# Mutating a nanobody against a Filarioidea protein

The target was the Nose resistant-to-fluoxetine protein N-terminal domain-containing protein from Filarioidea, possibly represented here by a single domain.

Target sequence: MDYLWPTILNDINLPETVVEMCEITQRLPFTSNCRNGLAKIFCSLATFLDANWKECKLESVDYEQCVNCSRNKTNITRQTSWVVTWLDSLGKMPPAVSEGNYYWLGDYEQCSMLRQTGAFDGRYCRILLEIPDAKTHRHCPQLDTITIHFGLCAPSMCTTEEITQLSESQLTIFD

Starting nanobody, numbered sequentially rather than by an antibody scheme: QVQLQESGGGLVQAGGSLRLSCAASGNIDSDYYHGWYRQAPGKEREFVAAILYRDRTFYADSVKGRFTISRDNAKNTVYLQMNSLKPEDTAVYYCASYFGDYWGQGTQVTVSS

A model of the two together, with the target as the first chain:
């Protein structure tokens, strides 16, 4: 079982899927500085996953090539590992959502740390996502929405309008 | 600590070709992302092409099929082959590394009609 795990992971196209996410950020209708910040996030994620998903194989290469592969993997991981902190900082569904806990704020301190260390020039933002209340009839007057407060470590070069457009585009895509 | 030097720009007639080069020096042993961007007068810098880890490539829609990005790791050099050039390709072309942390000085490409 353990010797099959790396083989199975190597056959999954995770780097290719995340590379497509990296490409998508280049098509967003944002300023080039905001787009570059978004590309830095998703393209660093693609590279981190690709570098850490595959093993340097001894069977197909000589020792020198394996050592060079391992050194390159270590260097890439060092340069992109901040993206794990970025992912960890995002808003996430907390406990007690069914009791009205709609504050999915993530971790402001992790976003702040990325800026302070210079790994990523991020700014913590709170996005208000309004979702129709599924239990409420559509024609009932004064129908309410559920407002989710979602924390995001956004590129500091992005305007509020650009971040709002990104949020709406993501919702539209997943509809 | 990474220094990028573009070369290969110039004046060319519409329909012609140019090849841009971006030579990298310094601490580049971990650099896996290289991009070409361009900026026309009075416009924002826009993405042209990128080459990622394991030579995966991306192109702006306006250049797909006409431009090809490639890399020679032995020379630490990234190339942009530009074919079927149009006047709207006229711009200063910049290479970038580390997702835009390092930029070259730019090279002018002018396409005459």
């Amino acid at each position: 079982m353990d010797y099959l795990w790396p083989t199975i992971l190597n056959d999954i196209n995770l780097p290719e899927t995340v590379v497509e996410m990296c490409e998508i950020t280049q098509r967003l209708p944002f300023t080039s500085n905001c787009r570059n910040g978004l590309a830095k996030i998703f393209c660093s994620l693609a590279t981190f996953l690709d570098a850490n998903w595959k093993e340097c194989k001894l069977e197909s290469v000589d020792y020198e090539q394996c050592v060079n592969c391992s050194r390159n993997k270590t260097n890439i991981t060092r340069q992109t590992s901040w993206v794990v902190t970025w992912l960890d900082s995002l808003g996430k569904m907390p406990p007690a959502v069914s009791e009205g806990n709609y504050y999915w704020l993530g971790d402001y301190e992790q976003c702040s740390m990325l800026r302070q260390t210079g790994a990523f020039d991020g700014r913590y933002c709170r996005i208000l996502l309004e979702i129709p209340d599924a239990k409420t009839h559509r024609h009932c007057p004064q129908l309410d929405t559920i407002t989710i407060h979602f924390g995001l470590c956004a590129p500091s070069m992005c305007t509020t309008e650009e971040i709002t457009q990104l949020s709406e585009s993501q919702l539209t895509i997943f509809d | 600590q990474v220094q990028l030097q573009e070369s290969g720009g110039g004046l060319v007639q519409a329909g012609g070709s140019l090849r841009l080069s971006c030579a990298a020096s310094g601490n580049i042993d971990s650099d896996y992302y290289h991009g070409w961007y361009r900026q026309a007068p009075g416009k924002e810098r826009e993405f042209v092409a990128a080459i990622l880890y394991r030579d995966r490539t991306f192109y702006a829609d306006s250049v797909k099929g006409r431009f090809t990005i490639s890399r020679d790791n032995a020379k630490n050099t990234v190339y942009l082959q530009m074919n079927s050039l149009k006047p709207e390709d006229t711009a200063v072309y910049y290479c970038a590394s580390y997702f835009g942390d390092y930029w070259g000085q730019g090279t002018q490409v002018t396409v005459s009609s």

All structures and binding effects described here were computed, not measured.

## D31→S and Y53→H

With D31→S and Y53→H together, predicted binding deteriorated relative to the starting nanobody, which remained the working design. In CDR1, D31 had only grazed the target's Q79, whereas Y53 in CDR2 had rested against target residues D50, A51 and I76. The variant could not be placed reliably on the target. Shrinking the well-seated tyrosine seemed the likelier cause, but the two mutations were not separated.

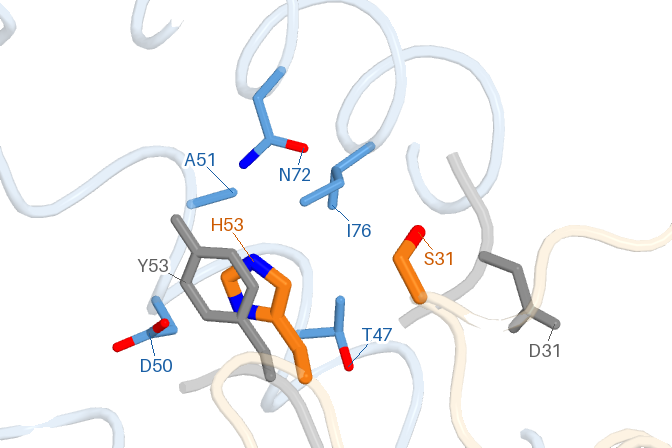
Y53→H and D31→S near target T47, D50, A51, N72 and I76, with old side chains gray, new ones orange and target residues blue. These views use one predicted model apiece and draw its polar contacts as dashes; the description keeps to bonds found in a majority of the models.

## G100→F

G100→F, in CDR3, gave stronger predicted binding than the working design. The glycine had made no lasting contact, while the phenylalanine lay against N36 and A39 on a target helix. The binder's Y33 and L52 also gained contacts, with target C43 and C22 respectively. The ring probably covered surface that glycine had left bare, since alanine's methyl group and the flat face of an asparagine amide can both support an aromatic side chain. F100 was carried forward.

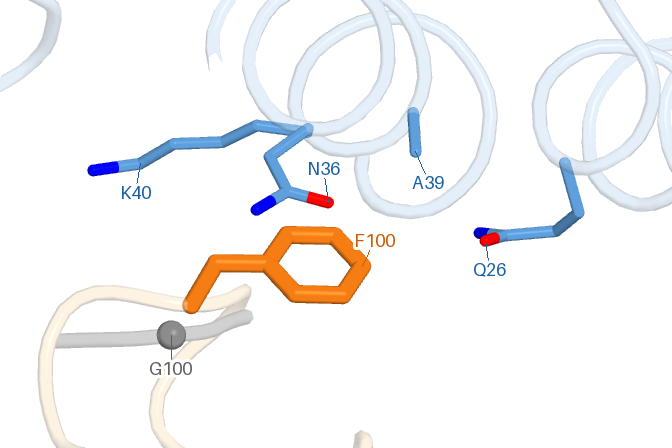
G100→F with target Q26, N36, A39 and K40.

## F100→K

The F100→K variant was predicted to be a severely impaired binder. The ring's contacts with target N36 and A39 gave way to a complex with no dependable orientation. Lysine is long but has no flat face, and its charge may have been unwelcome near the target's K40. F100 stayed.

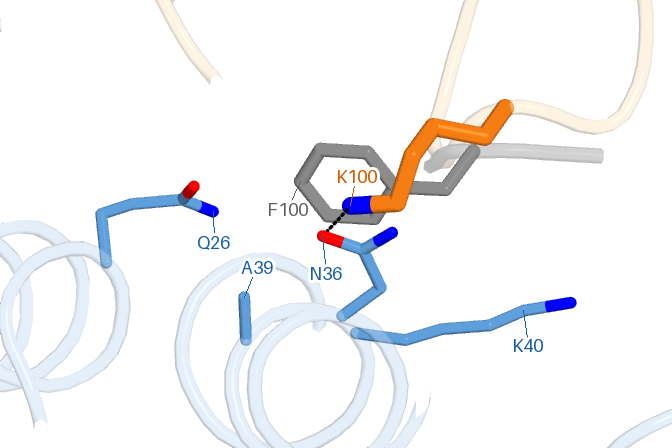
F100→K with target Q26, N36, A39 and K40.

## F100→A

Predicted affinity diminished with F100→A. Alanine made no persistent contact where phenylalanine had met target N36 and A39, and the binder's framework residue E44 lost its hydrogen bond to the backbone of target S32. Being nonpolar was apparently not enough without the size to reach the helix, and the mutation was dropped.

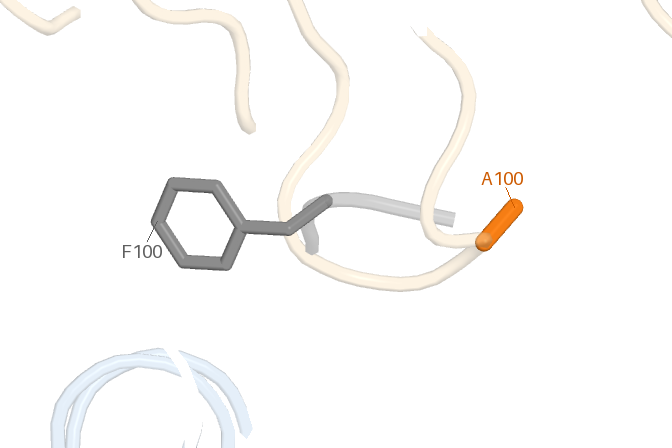
F100→A with the old binder laid onto the new pose and no target residue close enough to draw.

## Y32→R and Y53→R

Modelled binding deteriorated sharply when Y32→R and Y53→R were combined. The binder's Y32, in CDR1, had leaned on target I76, and Y53 had touched the same isoleucine as well as D50 and A51. With the arginines, no convincing binding mode emerged. Although D50 might have offered a charge partner, replacing both rings around a hydrophobic residue with cations was plausibly too costly. Neither mutation could be blamed alone, and neither was kept.

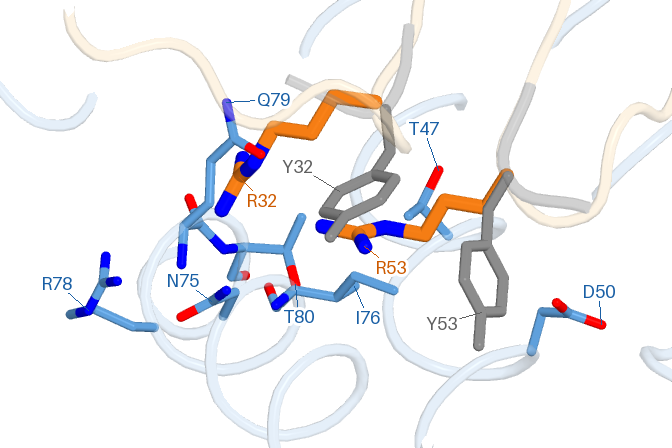
Y53→R and Y32→R, with the variant laid onto the earlier design's pose, near target T47, D50, N75, I76, R78, Q79 and T80.

## Y32→F

Against the working design, Y32→F was computed to bind more strongly. The tyrosine had contacted target I76, whereas the phenylalanine settled against Q79, about a turn further along that helix. Removing the hydroxyl may have let the ring sit more comfortably or made it cheaper to bury, though this exchange of partners did not by itself explain the gain. F32 joined the working design.

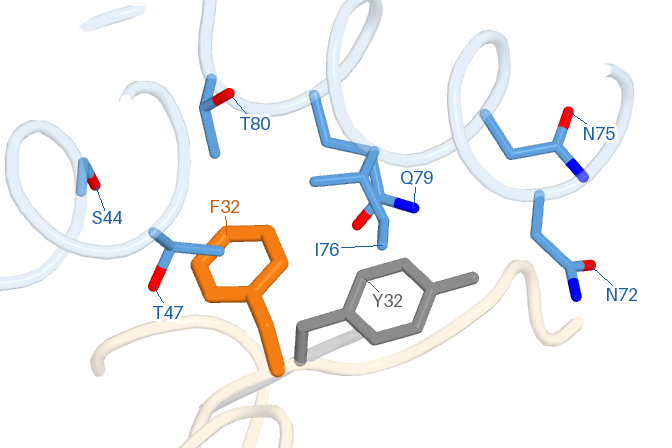
Y32→F with target S44, T47, N72, N75, I76, Q79 and T80.

## F58→M

F58→M, in CDR2, yielded an impaired binder in the prediction. The phenylalanine had spanned target V19, C22 and E23, and methionine held on to C22 and E23 but not V19. The binder's R54 also came close to the target's similarly charged K54. A flexible chain probably covered this helical face less well than a rigid ring, so F58 was retained.

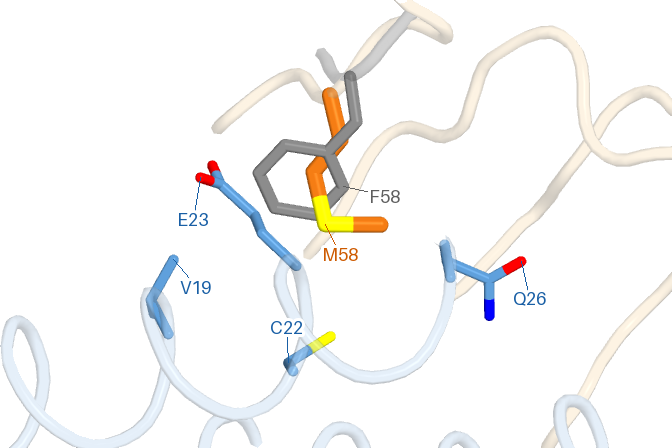
F58→M with target V19, C22, E23 and Q26.

## D101→Y

Predicted affinity fell steeply with D101→Y. This CDR3 aspartate had formed a salt bridge with the target's K40, and the tyrosine variant had no well-defined placement. Losing the charge pair was the simplest explanation, although the added bulk may have contributed. D101 stayed.

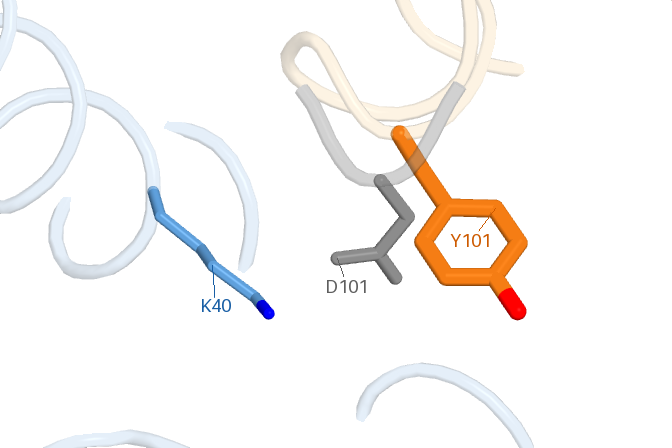
D101→Y with target K40.

## F58→L and Y59→R

The CDR2 pair F58→L and Y59→R worsened predicted binding. Of the phenylalanine's target partners V19, C22 and E23, leucine kept only E23. Y59 had merely brushed target R27, and the arginine replacing it found no stable partner. The binder's K64 was no longer close to R27, but any relief from that repulsion was evidently insufficient. Reduced coverage at position 58 was a reasonable suspect, though not isolated here, and the pair was discarded.

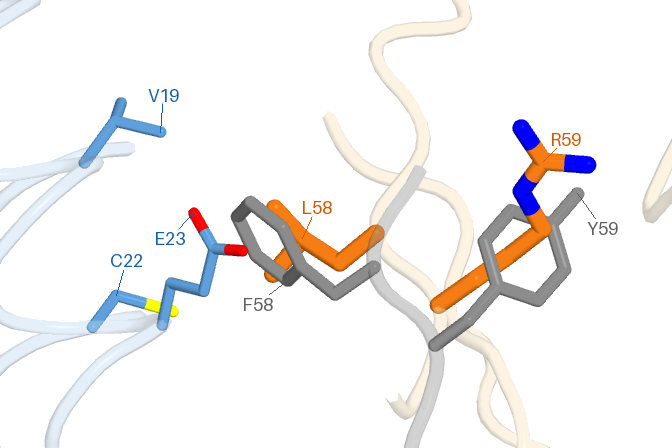
F58→L and Y59→R with target V19, C22 and E23.

## F58→L and F100→L

Compared with the working design, F58→L with F100→L was predicted to be much weaker. L58 again touched target E23 without V19 or C22, while L100 kept target N36 but lost A39. Both sites remained hydrophobic, which suggested that the reach and flat shape of the rings mattered, although the loss could not be apportioned between them. Both phenylalanines were kept.

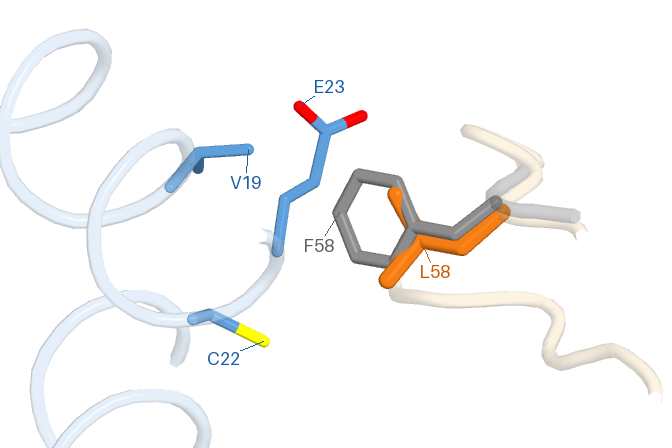
F58→L with target V19, C22 and E23.

## F58→K

The model made F58→K a greatly impaired binder. Lysine lay along target E23 and formed a salt bridge with it, but gave up the ring's contacts with V19 and C22. The binder's R56 also lost touch with V19. An exposed salt bridge competes with water, and this one apparently could not repay the lost nonpolar contact. The working design was unchanged.

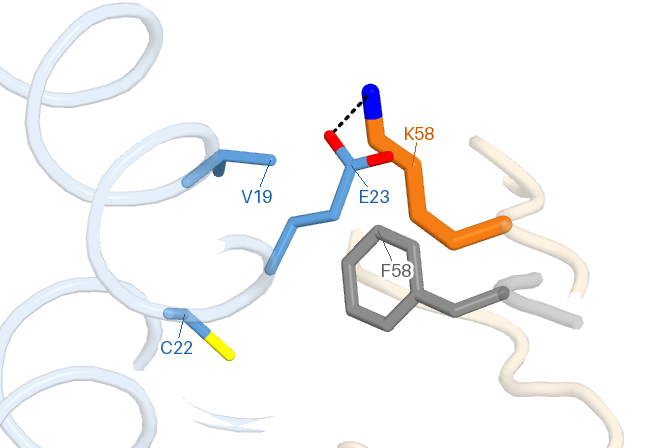
F58→K with target V19, C22 and E23.

## F32→L and Y98→G

Predicted affinity improved with F32→L and Y98→G together. The binder's F32 and its CDR3 residue Y98 had both rested on target Q79. Afterwards, L32 contacted I76 as well as Q79, and G98 had no consistent contact. Elsewhere, the binder's R56 gained a salt bridge with target D50, while F58 lost target V19. Trimming the large side chains around Q79 may have allowed the loops to settle differently, but the credit belonged to the pair, and both were carried forward.

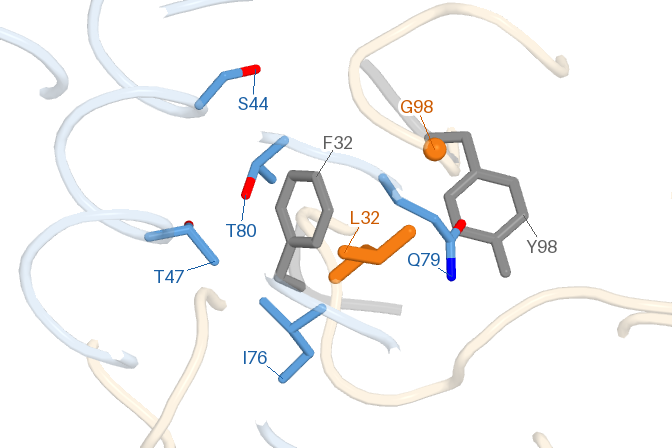
F32→L and Y98→G with target S44, T47, I76, Q79 and T80.

## D29→E and L32→F

Predicted binding held roughly steady with D29→E and L32→F, both in CDR1. D29 had skimmed target N72, N75, I76 and Q79, and glutamate skimmed only N75 and Q79. F32 added N72 and N75 to the leucine's contacts with I76 and Q79.

New hydrogen bonds linked the binder's Y33 to target Q26, its E44 to target S32, and its R54 to the backbone of target D50. However, Y53 drew away from target T47 and D50, and E44 lost its close packing with S32. The gains and losses seemed to cancel, and the working design kept D29 and L32.

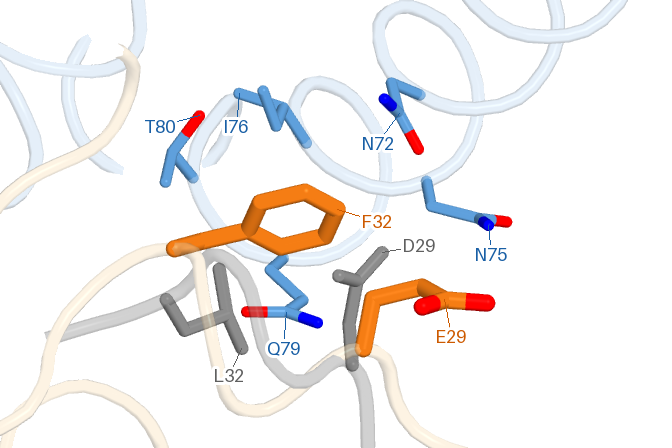
L32→F and D29→E with target N72, N75, I76, Q79 and T80.

## F100→G

The reversion F100→G was computed to be far weaker than the working design. The ring had by now covered target N36, A39 and K40, whereas glycine made only glancing contact with N36. The binder's F99 picked up A39, and its Y37 traded a hydrogen bond with target Q26 for one with N36, while its E44 no longer rested on target T31 and S32. These adjustments apparently could not replace the ring, which was retained.

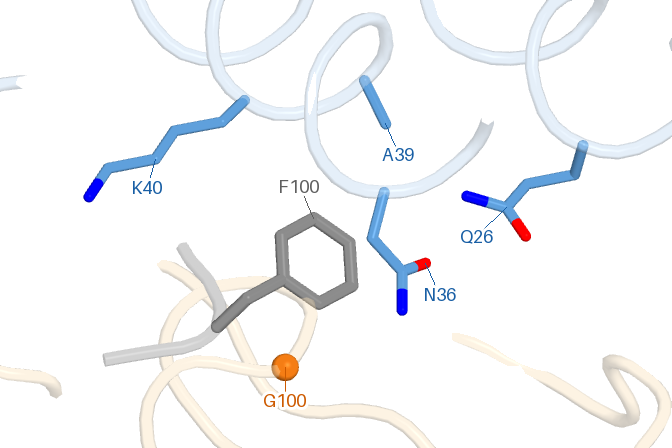
F100→G with target Q26, N36, A39 and K40.

## L52→S

L52→S, in CDR2, produced a badly impaired binder in the prediction. Leucine had sat against target C22, and the serine variant could not be positioned with any certainty. A small polar side chain probably left this nonpolar spot uncovered, perhaps also unsettling the loop that carries Y53. L52 stayed.

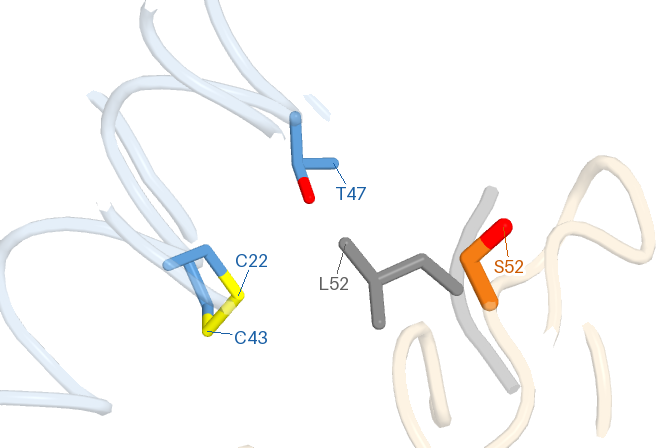
L52→S with target C22, C43 and T47.

## The final design

The best design carried Y32→L, Y98→G and G100→F. It had a confidently modelled interface and was predicted to bind far better than the starting nanobody.

Final sequence: QVQLQESGGGLVQAGGSLRLSCAASGNIDSDLYHGWYRQAPGKEREFVAAILYRDRTFYADSVKGRFTISRDNAKNTVYLQMNSLKPEDTAVYYCASGFFDYWGQGTQVTVSS

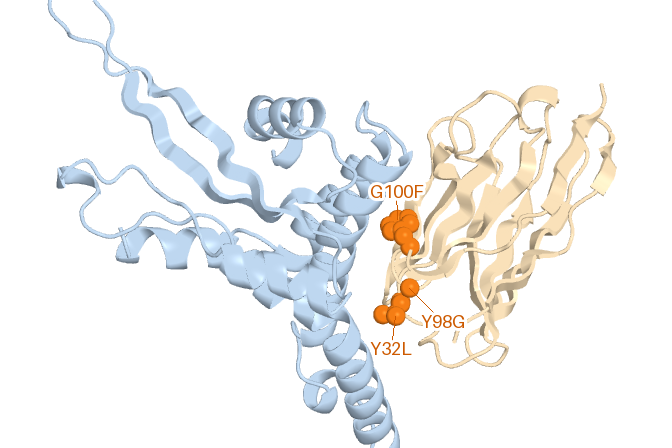
The whole final complex, with the target pale blue, the binder pale orange and side chains that differ from the start as orange spheres.

## What this target wants from a binder

The predictions favored broad side chains laid against the target's helices. The clearest cases were the binder's F100, over target N36, A39 and K40, and its F58, over C22 and E23, where every alternative tried fared worse. They also favored the hydrophobic L52 against target C22 and the acidic D101 opposite target K40. Near target I76 and Q79, binder position 32 suited leucine or phenylalanine, with leucine adopted only alongside G98. Y53, against target T47, D50, A51 and I76, looked worth preserving, though it was changed only in paired mutations.

Other modelled contacts went untested by mutation. The binder's F99 lay across target C43, S44, T47 and T80, its R54 and R56 paired with acidic target residues including D50, and its framework residues Y37 and F47 met target Q26.

The predictions argued against shrinking the side chains at binder positions 52, 58 and 100, or removing the charge opposite K40. They also disfavored trading the interface rings for positive charges, even where a new salt bridge formed.